Shaping a minibinder for a YbjN domain

A binder at this site has to cover greasy side chains on a beta sheet while accommodating the charged and polar groups among them, which are costly to bury without a partner. The target is a YbjN domain-containing protein from Verrucomicrobiaceae, and the binder is a 63-residue helical miniprotein. All structures and binding changes here are computed, and none is confirmed by measurement.

Target sequence: MPEETKSPLEALIEPLEEFEYFADHQPAGDESLFERLYISLHVDEAQPDREYGVEIFFINDVTEVFGDQEEEEDAIIAQFMLILPFRIQIDAYLEVMRFCNLVNRMLPIGAFGLSEQDEAVYLRYCLAAESRAIPHNVLMEVVSAMEYACRAYASQFEALSTGAMKYDDIVREMEGNGQQLPSVGDPALFTNV

Starting binder: SWFEHVRNATLLDFIVNYALWKTGDKDAVVEMVEKLMELSRQGDSGFDLPDEVFERAVAYVRS

Folding the sequences together gives this model.
Amino acid sequence: MPEETKSPLEALIEPLEEFEYFADHQPAGDESLFERLYISLHVDEAQPDREYGVEIFFINDVTEVFGDQEEEEDAIIAQFMLILPFRIQIDAYLEVMRFCNLVNRMLPIGAFGLSEQDEAVYLRYCLAAESRAIPHNVLMEVVSAMEYACRAYASQFEALSTGAMKYDDIVREMEGNGQQLPSVGDPALFTNV
Amino acid sequence: SWFEHVRNATLLDFIVNYALWKTGDKDAVVEMVEKLMELSRQGDSGFDLPDEVFERAVAYVRS
């Protein structure tokens, strides 16, 4: 058992800090009804004022407060959520949507999506678990995979979002680098690179 | 901030869909959303959103 005085999210801080992630915990209490954990990632060293961070939230915390009754057999759903630190220009949504679709076929976990209303690209992964006690190795696998996805694709999402590049420009560049990509009209192939 | 708004709005959508899947009870989910809206108005929820966002969620559940 972890220490009895630490909440499930607070207990994640020490392993995260051992891997040099900054973790900021919002406890459940007078300032917020629901707890959250924010984890600062190492994505863009050239622009350190750009925040890339994963928020962990147990969706069950809301349904337990306002639901009629929680079933003992229900899994715990831990959401890992990251918002890319730039807005989508109004005429770029289709370019960004196409790139989400392409990238998501290559991700081992999670998926990029967008909110048209909020002009944002997000990366989200939901973990279904037996309890709120997230094992250390699972935590690090998810956080590192999300960090890798951001390091790999965030600049391309920004170029599309700002209109600096179009989807076809990005595909052409990737093909010029020797990457094999699925195409419209051909059977889709998952490429491990 | 913009980040906090996007996180909260997206989280609300996920919570609503989770609750619908688990309960199948539209009235119960509407009641939950309306309670969240009231807490957001008070400013102590840590889940602050404009009323419009909650009202769209209610309309979505009822559709």
């Amino acid at each position: 058992m972890p220490e009895e005085t630490k909440s499930p999210l607070e207990a994640l801080i020490e392993p995260l800090e051992e891997f040099e992630y900054f973790a900021d915990h919002q406890p459940a209490g007078d300032e917020s009804l629901f707890e959250r954990l924010y984890i600062s990632l190492h994505v863009d060293e050239a622009q350190p004022d750009r925040e890339y961070g994963v928020e962990i939230f147990f969706i069950n915390d809301v349904t337990e407060v306002f639901g009629d009754q929680e079933e003992e057999e229900d899994a715990i759903i831990a959401q890992f959520m990251l918002i890319l630190p730039f807005r989508i220009q109004i005429d770029a949504y289709l370019e960004v949507m196409r790139f989400c679709n392409l990238v998501n076929r290559m991700l081992p976990i999670g998926a990029f999506g967008l909110s048209e209303q909020d002009e944002a690209v997000y990366l989200r992964y939901c973990l279904a678990a037996e309890s709120r006690a997230i094992p250390h190795n699972v935590l690090m696998e998810v956080v590192s995979a999300m960090e890798y996805a951001c390091r790999a694709y965030a600049s391309q999402f920004e170029a599309l979002s700002t209109g600096a590049m179009k989807y076809d420009d990005i595909v052409r560049e990737m093909e010029g680098n020797g990457q094999q990509l699925p195409s419209v009209g051909d059977p889709a192939l998952f490429t491990n690179v | 901030s913009w980040f906090e708004h996007v996180r909260n709005a997206t989280l609300l959508d996920f919570i609503v869909n989770y609750a619908l899947w688990k309960t199948g009870d539209k009235d119960a989910v509407v009641e939950m959303v309306e309670k969240l809206m009231e807490l957001s108005r008070q400013g102590d929820s840590g889940f602050d959103l404009p009323d419009e966002v909650f009202e769209r969620a209610v309309a979505y559940v009822r559709s």

The binder's first helix lies across the sheet, with support from its second helix and the following loop. Each design is built from and compared with the template, the best design so far. Target residues are always labelled as such, and the rest are the binder's.

At the start, R7 in the first helix forms a salt bridge with target E55, and L11 touches target F57. Would the binder bind better or worse after R7S/L11K?

Prediction: Worse, apparently. K11 takes over the salt bridge but sits near positively charged target R36, while S7 makes little contact. Either mutation could be responsible.

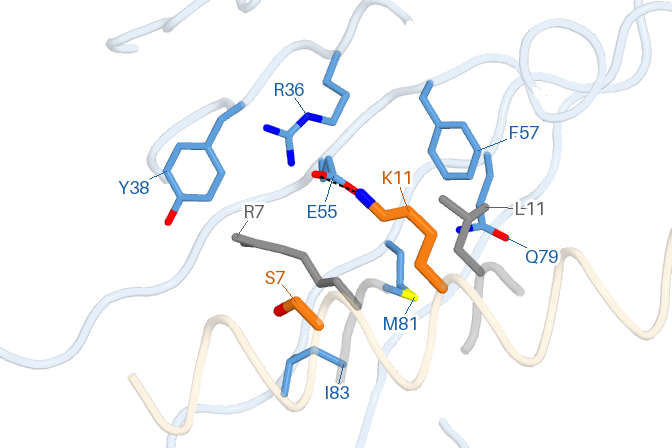
R7S/L11K near target R36, E55 and F57, with old side chains gray, new ones orange and target residues blue. Throughout, dashed lines are the polar contacts of just the one model drawn; only those that persist from model to model count as bonds in the text.

V6, also in the first helix, nestles among target I83, D118 and A120. If we swap in V6L, does the binder hold on any differently?

Prediction: Yes, it loses much of its hold. No reliable bound arrangement emerges, perhaps because leucine is too large for this space.

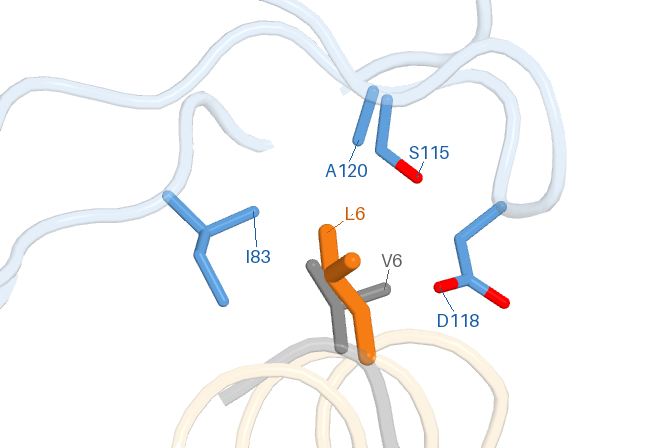
V6L beside target I83, D118 and A120.

Further along, F14 touches target I59, while Y18 meets target I59, T63 and I77 and hydrogen-bonds to target N60. Does F14W/Y18S improve binding?

Prediction: No, it binds far worse. The binder shifts, W14 meets target Q79, M81, Y122 and R124, and S18 keeps only target I59. Losing tyrosine's ring and hydroxyl is a plausible cause, though tryptophan's bulk may contribute.

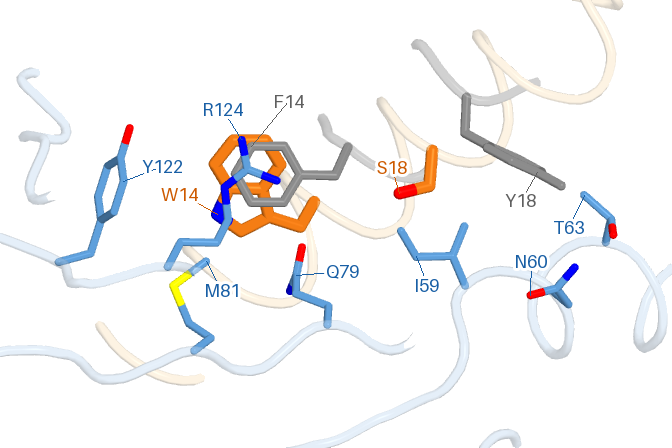
F14W/Y18S with target I59, N60, M81 and Y122.

N8 hydrogen-bonds to target R36, and L39 in the second helix rests against target F66. After N8S/L39K, does the binder bind more or less avidly?

Prediction: Less avidly, it seems. The binder repositions, with S8 lacking a steady partner and K39 lying against target L33. Both the lost hydrogen bond and the lost greasy contact may matter.

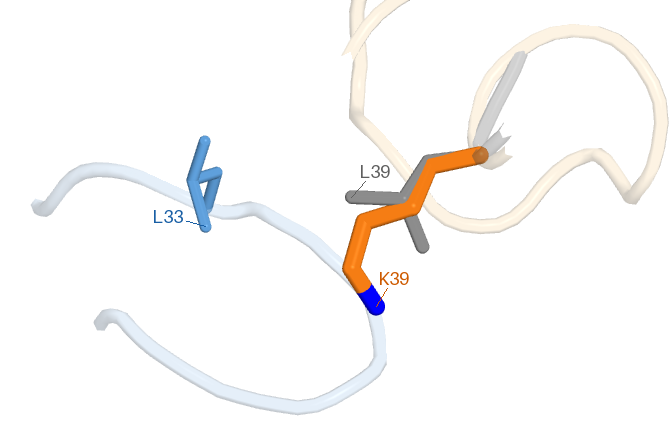
L39K near target L33, with the old binder overlaid on the new pose.

F3 leans on target I83 and P85, and R56 in the third helix hydrogen-bonds to target Q117. Would F3D/R56K tighten or loosen the grip?

Prediction: Loosen it. D3 only grazes target I83, and K56 scarcely reaches target Q117. Aspartate probably suits that nonpolar patch poorly, but the two effects are not separated.

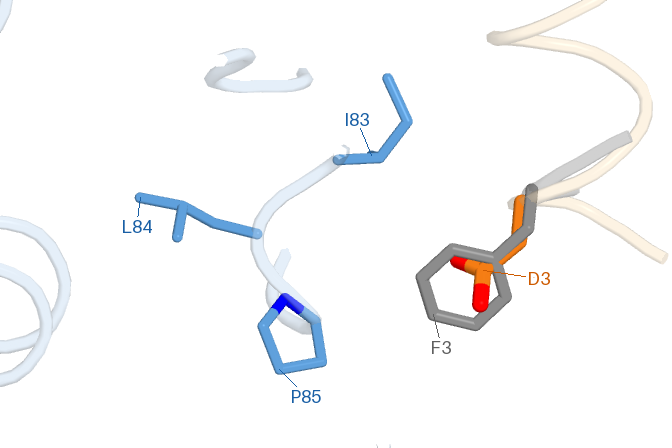
F3D beside target I83, L84 and P85.

In the first helix, I15 contacts target I59 and V62, while A19 brushes target T63. Is I15W/A19S an improvement over the template?

Prediction: No, it is a large step backward. The binder has no dependable placement, so crowding by tryptophan is only a guess.

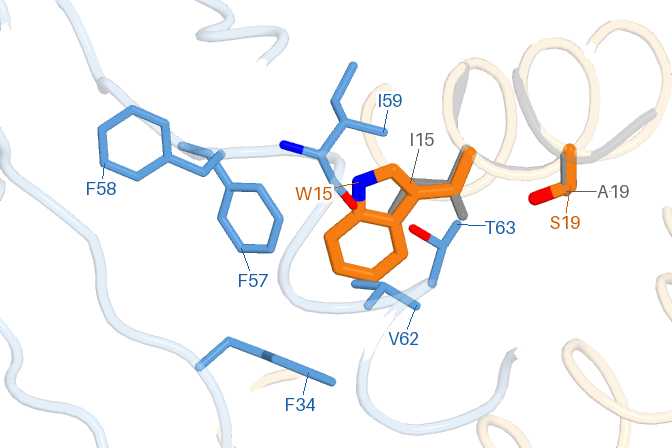
I15W/A19S overlaid on the earlier pose, near target I59, V62 and T63.

T10 faces the sheet and touches target M81. Would the binder bind better or worse after T10L?

Prediction: Better. L10 reaches target M81, I83 and Y122, and its larger, nonpolar side chain probably covers this greasy patch more fully. This design becomes the template.

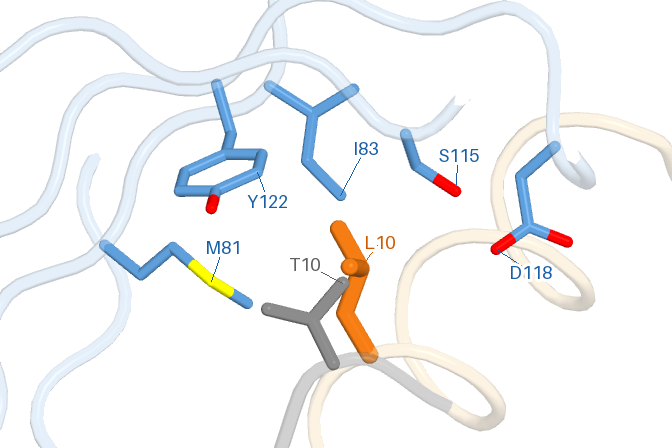
T10L among target M81, I83 and Y122.

With L10 on that patch, A19 now rests against target F66. If we swap in L10S/A19G, does the binder hold on any differently?

Prediction: Yes, its hold is far weaker, and no convincing complex forms. Serine likely gives up leucine's hydrophobic contact, and glycine may also destabilize the helix.

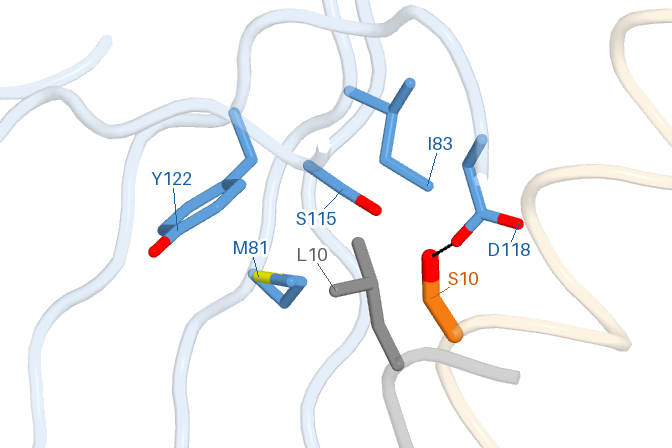
L10S with target M81, I83 and Y122.

V6 still sits among target I83, D118 and A120. Does V6Y make the binder bind better?

Prediction: No, it binds far worse. Of those partners, Y6 keeps only target D118. Together with V6L, this suggests a space with little room beyond valine.

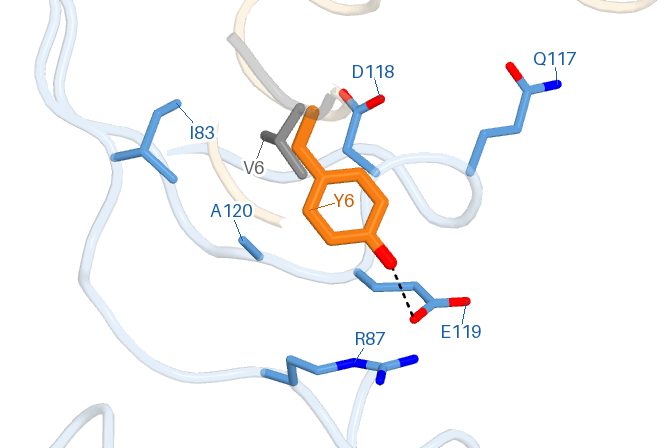
V6Y near target I83, D118 and A120.

In this template, F14 lies against target M81, Y122 and R124. After F14D, does the binder bind more or less avidly?

Prediction: Apparently neither. D14 hydrogen-bonds to target Q79 and forms a salt bridge with target R124, which may offset the loss of the ring. The template keeps F14.

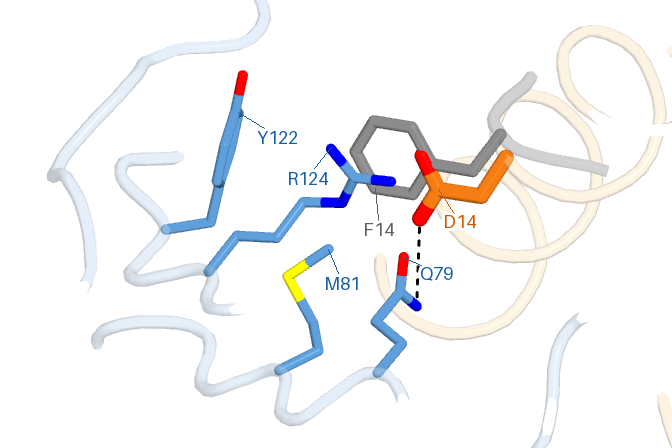
F14D with target Q79, M81, Y122 and R124.

F3 touches target I83, while D44 in the binder's loop skims target D30, E31 and S32. Would F3I/D44K tighten or loosen the grip?

Prediction: Tighten it. I3 contacts target I83 and P85. K44 makes only light contact, but a positive charge plausibly suits this acidic target loop better. Neither mutation can be credited alone, and both enter the template.

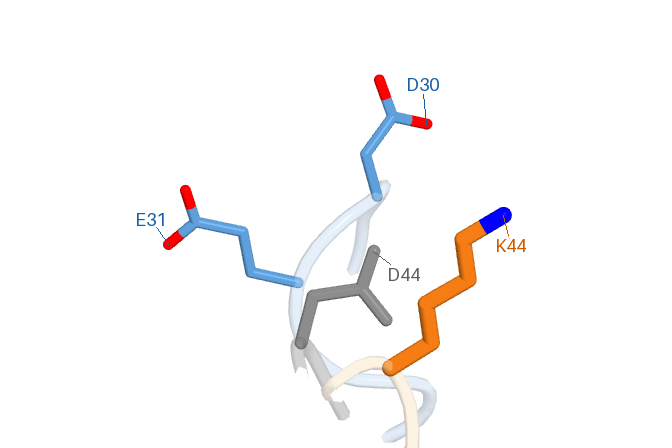
D44K near target D30 and E31, with the old binder overlaid on the new pose.

L11 rests on target F57, and F14 still covers target M81, Y122 and R124. Is L11A/F14S an improvement over the template?

Prediction: Yes, an improvement. A11 keeps the contact with target F57, and S14 hydrogen-bonds to target Q79 and R124. Those bonds, or an easier fit for the smaller side chains, may explain the gain. Both mutations carry forward.

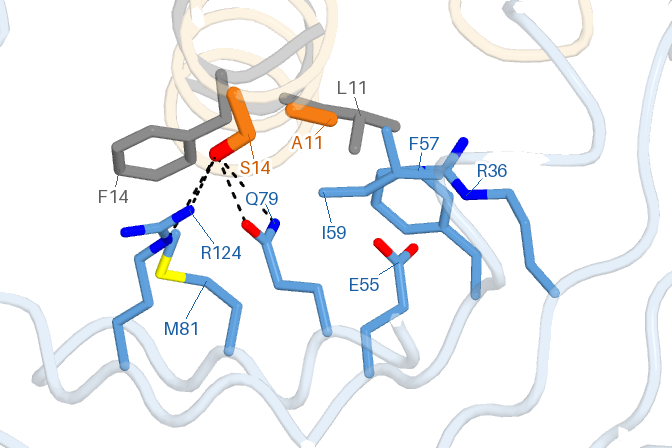
L11A/F14S with target F57, Q79 and R124.

R7 now lies along target Y38 and E55. Would the binder bind better or worse after R7S alone?

Prediction: Neither, it should be similar. S7 hydrogen-bonds to target E55, and the long arginine seems dispensable here. The template keeps R7.

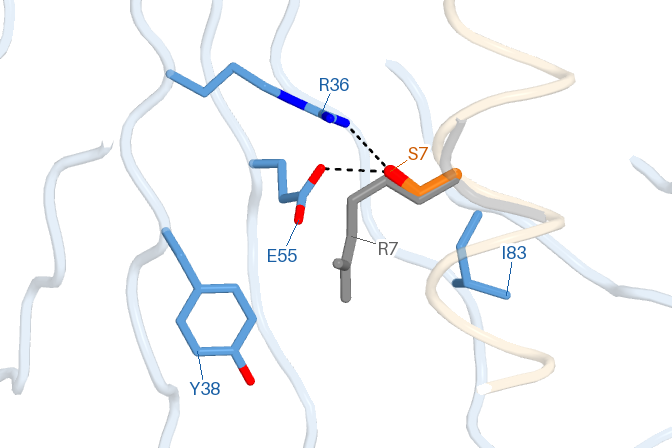
R7S beside target R36, Y38 and E55.

R7 has those same partners, and A11 touches target F57 one turn away. If we swap in R7S/A11K, does the binder hold on any differently?

Prediction: Not really, and the template stands. K11 meets target F34 and F57, and its salt bridge with target E55 may balance repulsion from target R36. The same serine and lysine fare worse in the starting binder, a difference the contacts do not clearly explain.

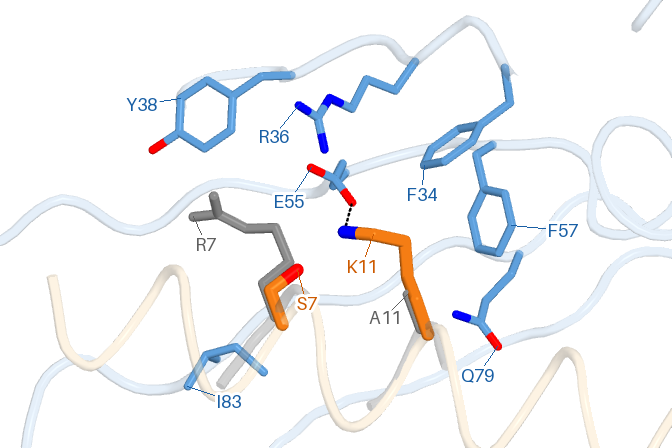
R7S/A11K near target F34, R36, E55 and F57.

In the second helix, K35 and L36 both contact target F66, and L36 also meets target V62. Does K35R/L36R improve binding?

Prediction: No, it binds worse. R35 has no lasting partner, and the binder's R36 touches target L33 instead. The pair probably leaves a hydrophobic patch less well covered.

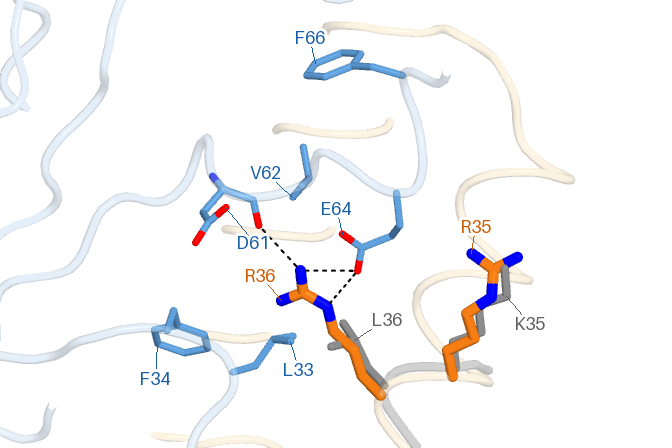
K35R/L36R with target L33, V62 and F66.

In the binder's loop, G43 just reaches target E31, and F47 sits against target F34. After G43Y/F47Q, does the binder bind more or less avidly?

Prediction: Less avidly, it seems. Y43 meets target G29, D30 and L33, and Q47 hydrogen-bonds to the backbone of target L33. These gains may not repay the lost aromatic contact, or the hydrogen bonds lost from S14 to target R124 and from Y18 to target N60.

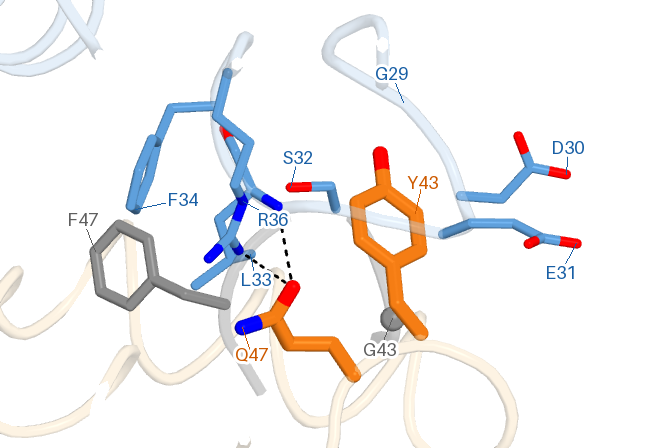
G43Y/F47Q beside target D30, E31, L33 and F34.

The best design overall carries F3I/T10L/L11A/F14S/D44K and is predicted to bind far better than the start, with a confidently modelled interface.

Its sequence: SWIEHVRNALALDSIVNYALWKTGDKDAVVEMVEKLMELSRQGKSGFDLPDEVFERAVAYVRS

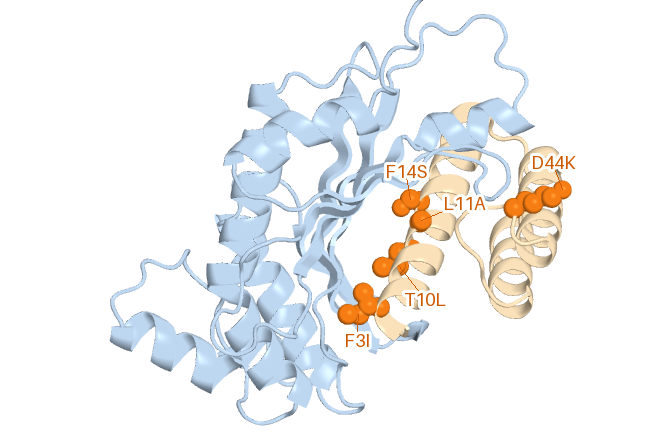
The whole final complex, with the target pale blue, the binder pale orange and side chains that differ from the start as orange spheres.

The predictions favor a first helix whose nonpolar side chains are sized to the target surface: W2 and I3 around target P85, valine at position 6, and leucine at position 10 against target M81 and Y122. I15 and Y18 extend the interface toward target V62 and T63. Alanine suffices at position 11, position 14 can be small and polar to meet target Q79 and R124, and position 7 accepts arginine or serine in the best design.

Beyond that helix, they favor hydrophobic L36, L39 and F47 against target F66, L33 and F34, and possibly a positive residue near target D30 and E31. They argue most directly against enlarging V6. With less certainty, because those mutations come in pairs, they also discourage extra bulk at position 15, trimming Y18, and polar or charged replacements at positions 3, 10, 36, 39 and 47.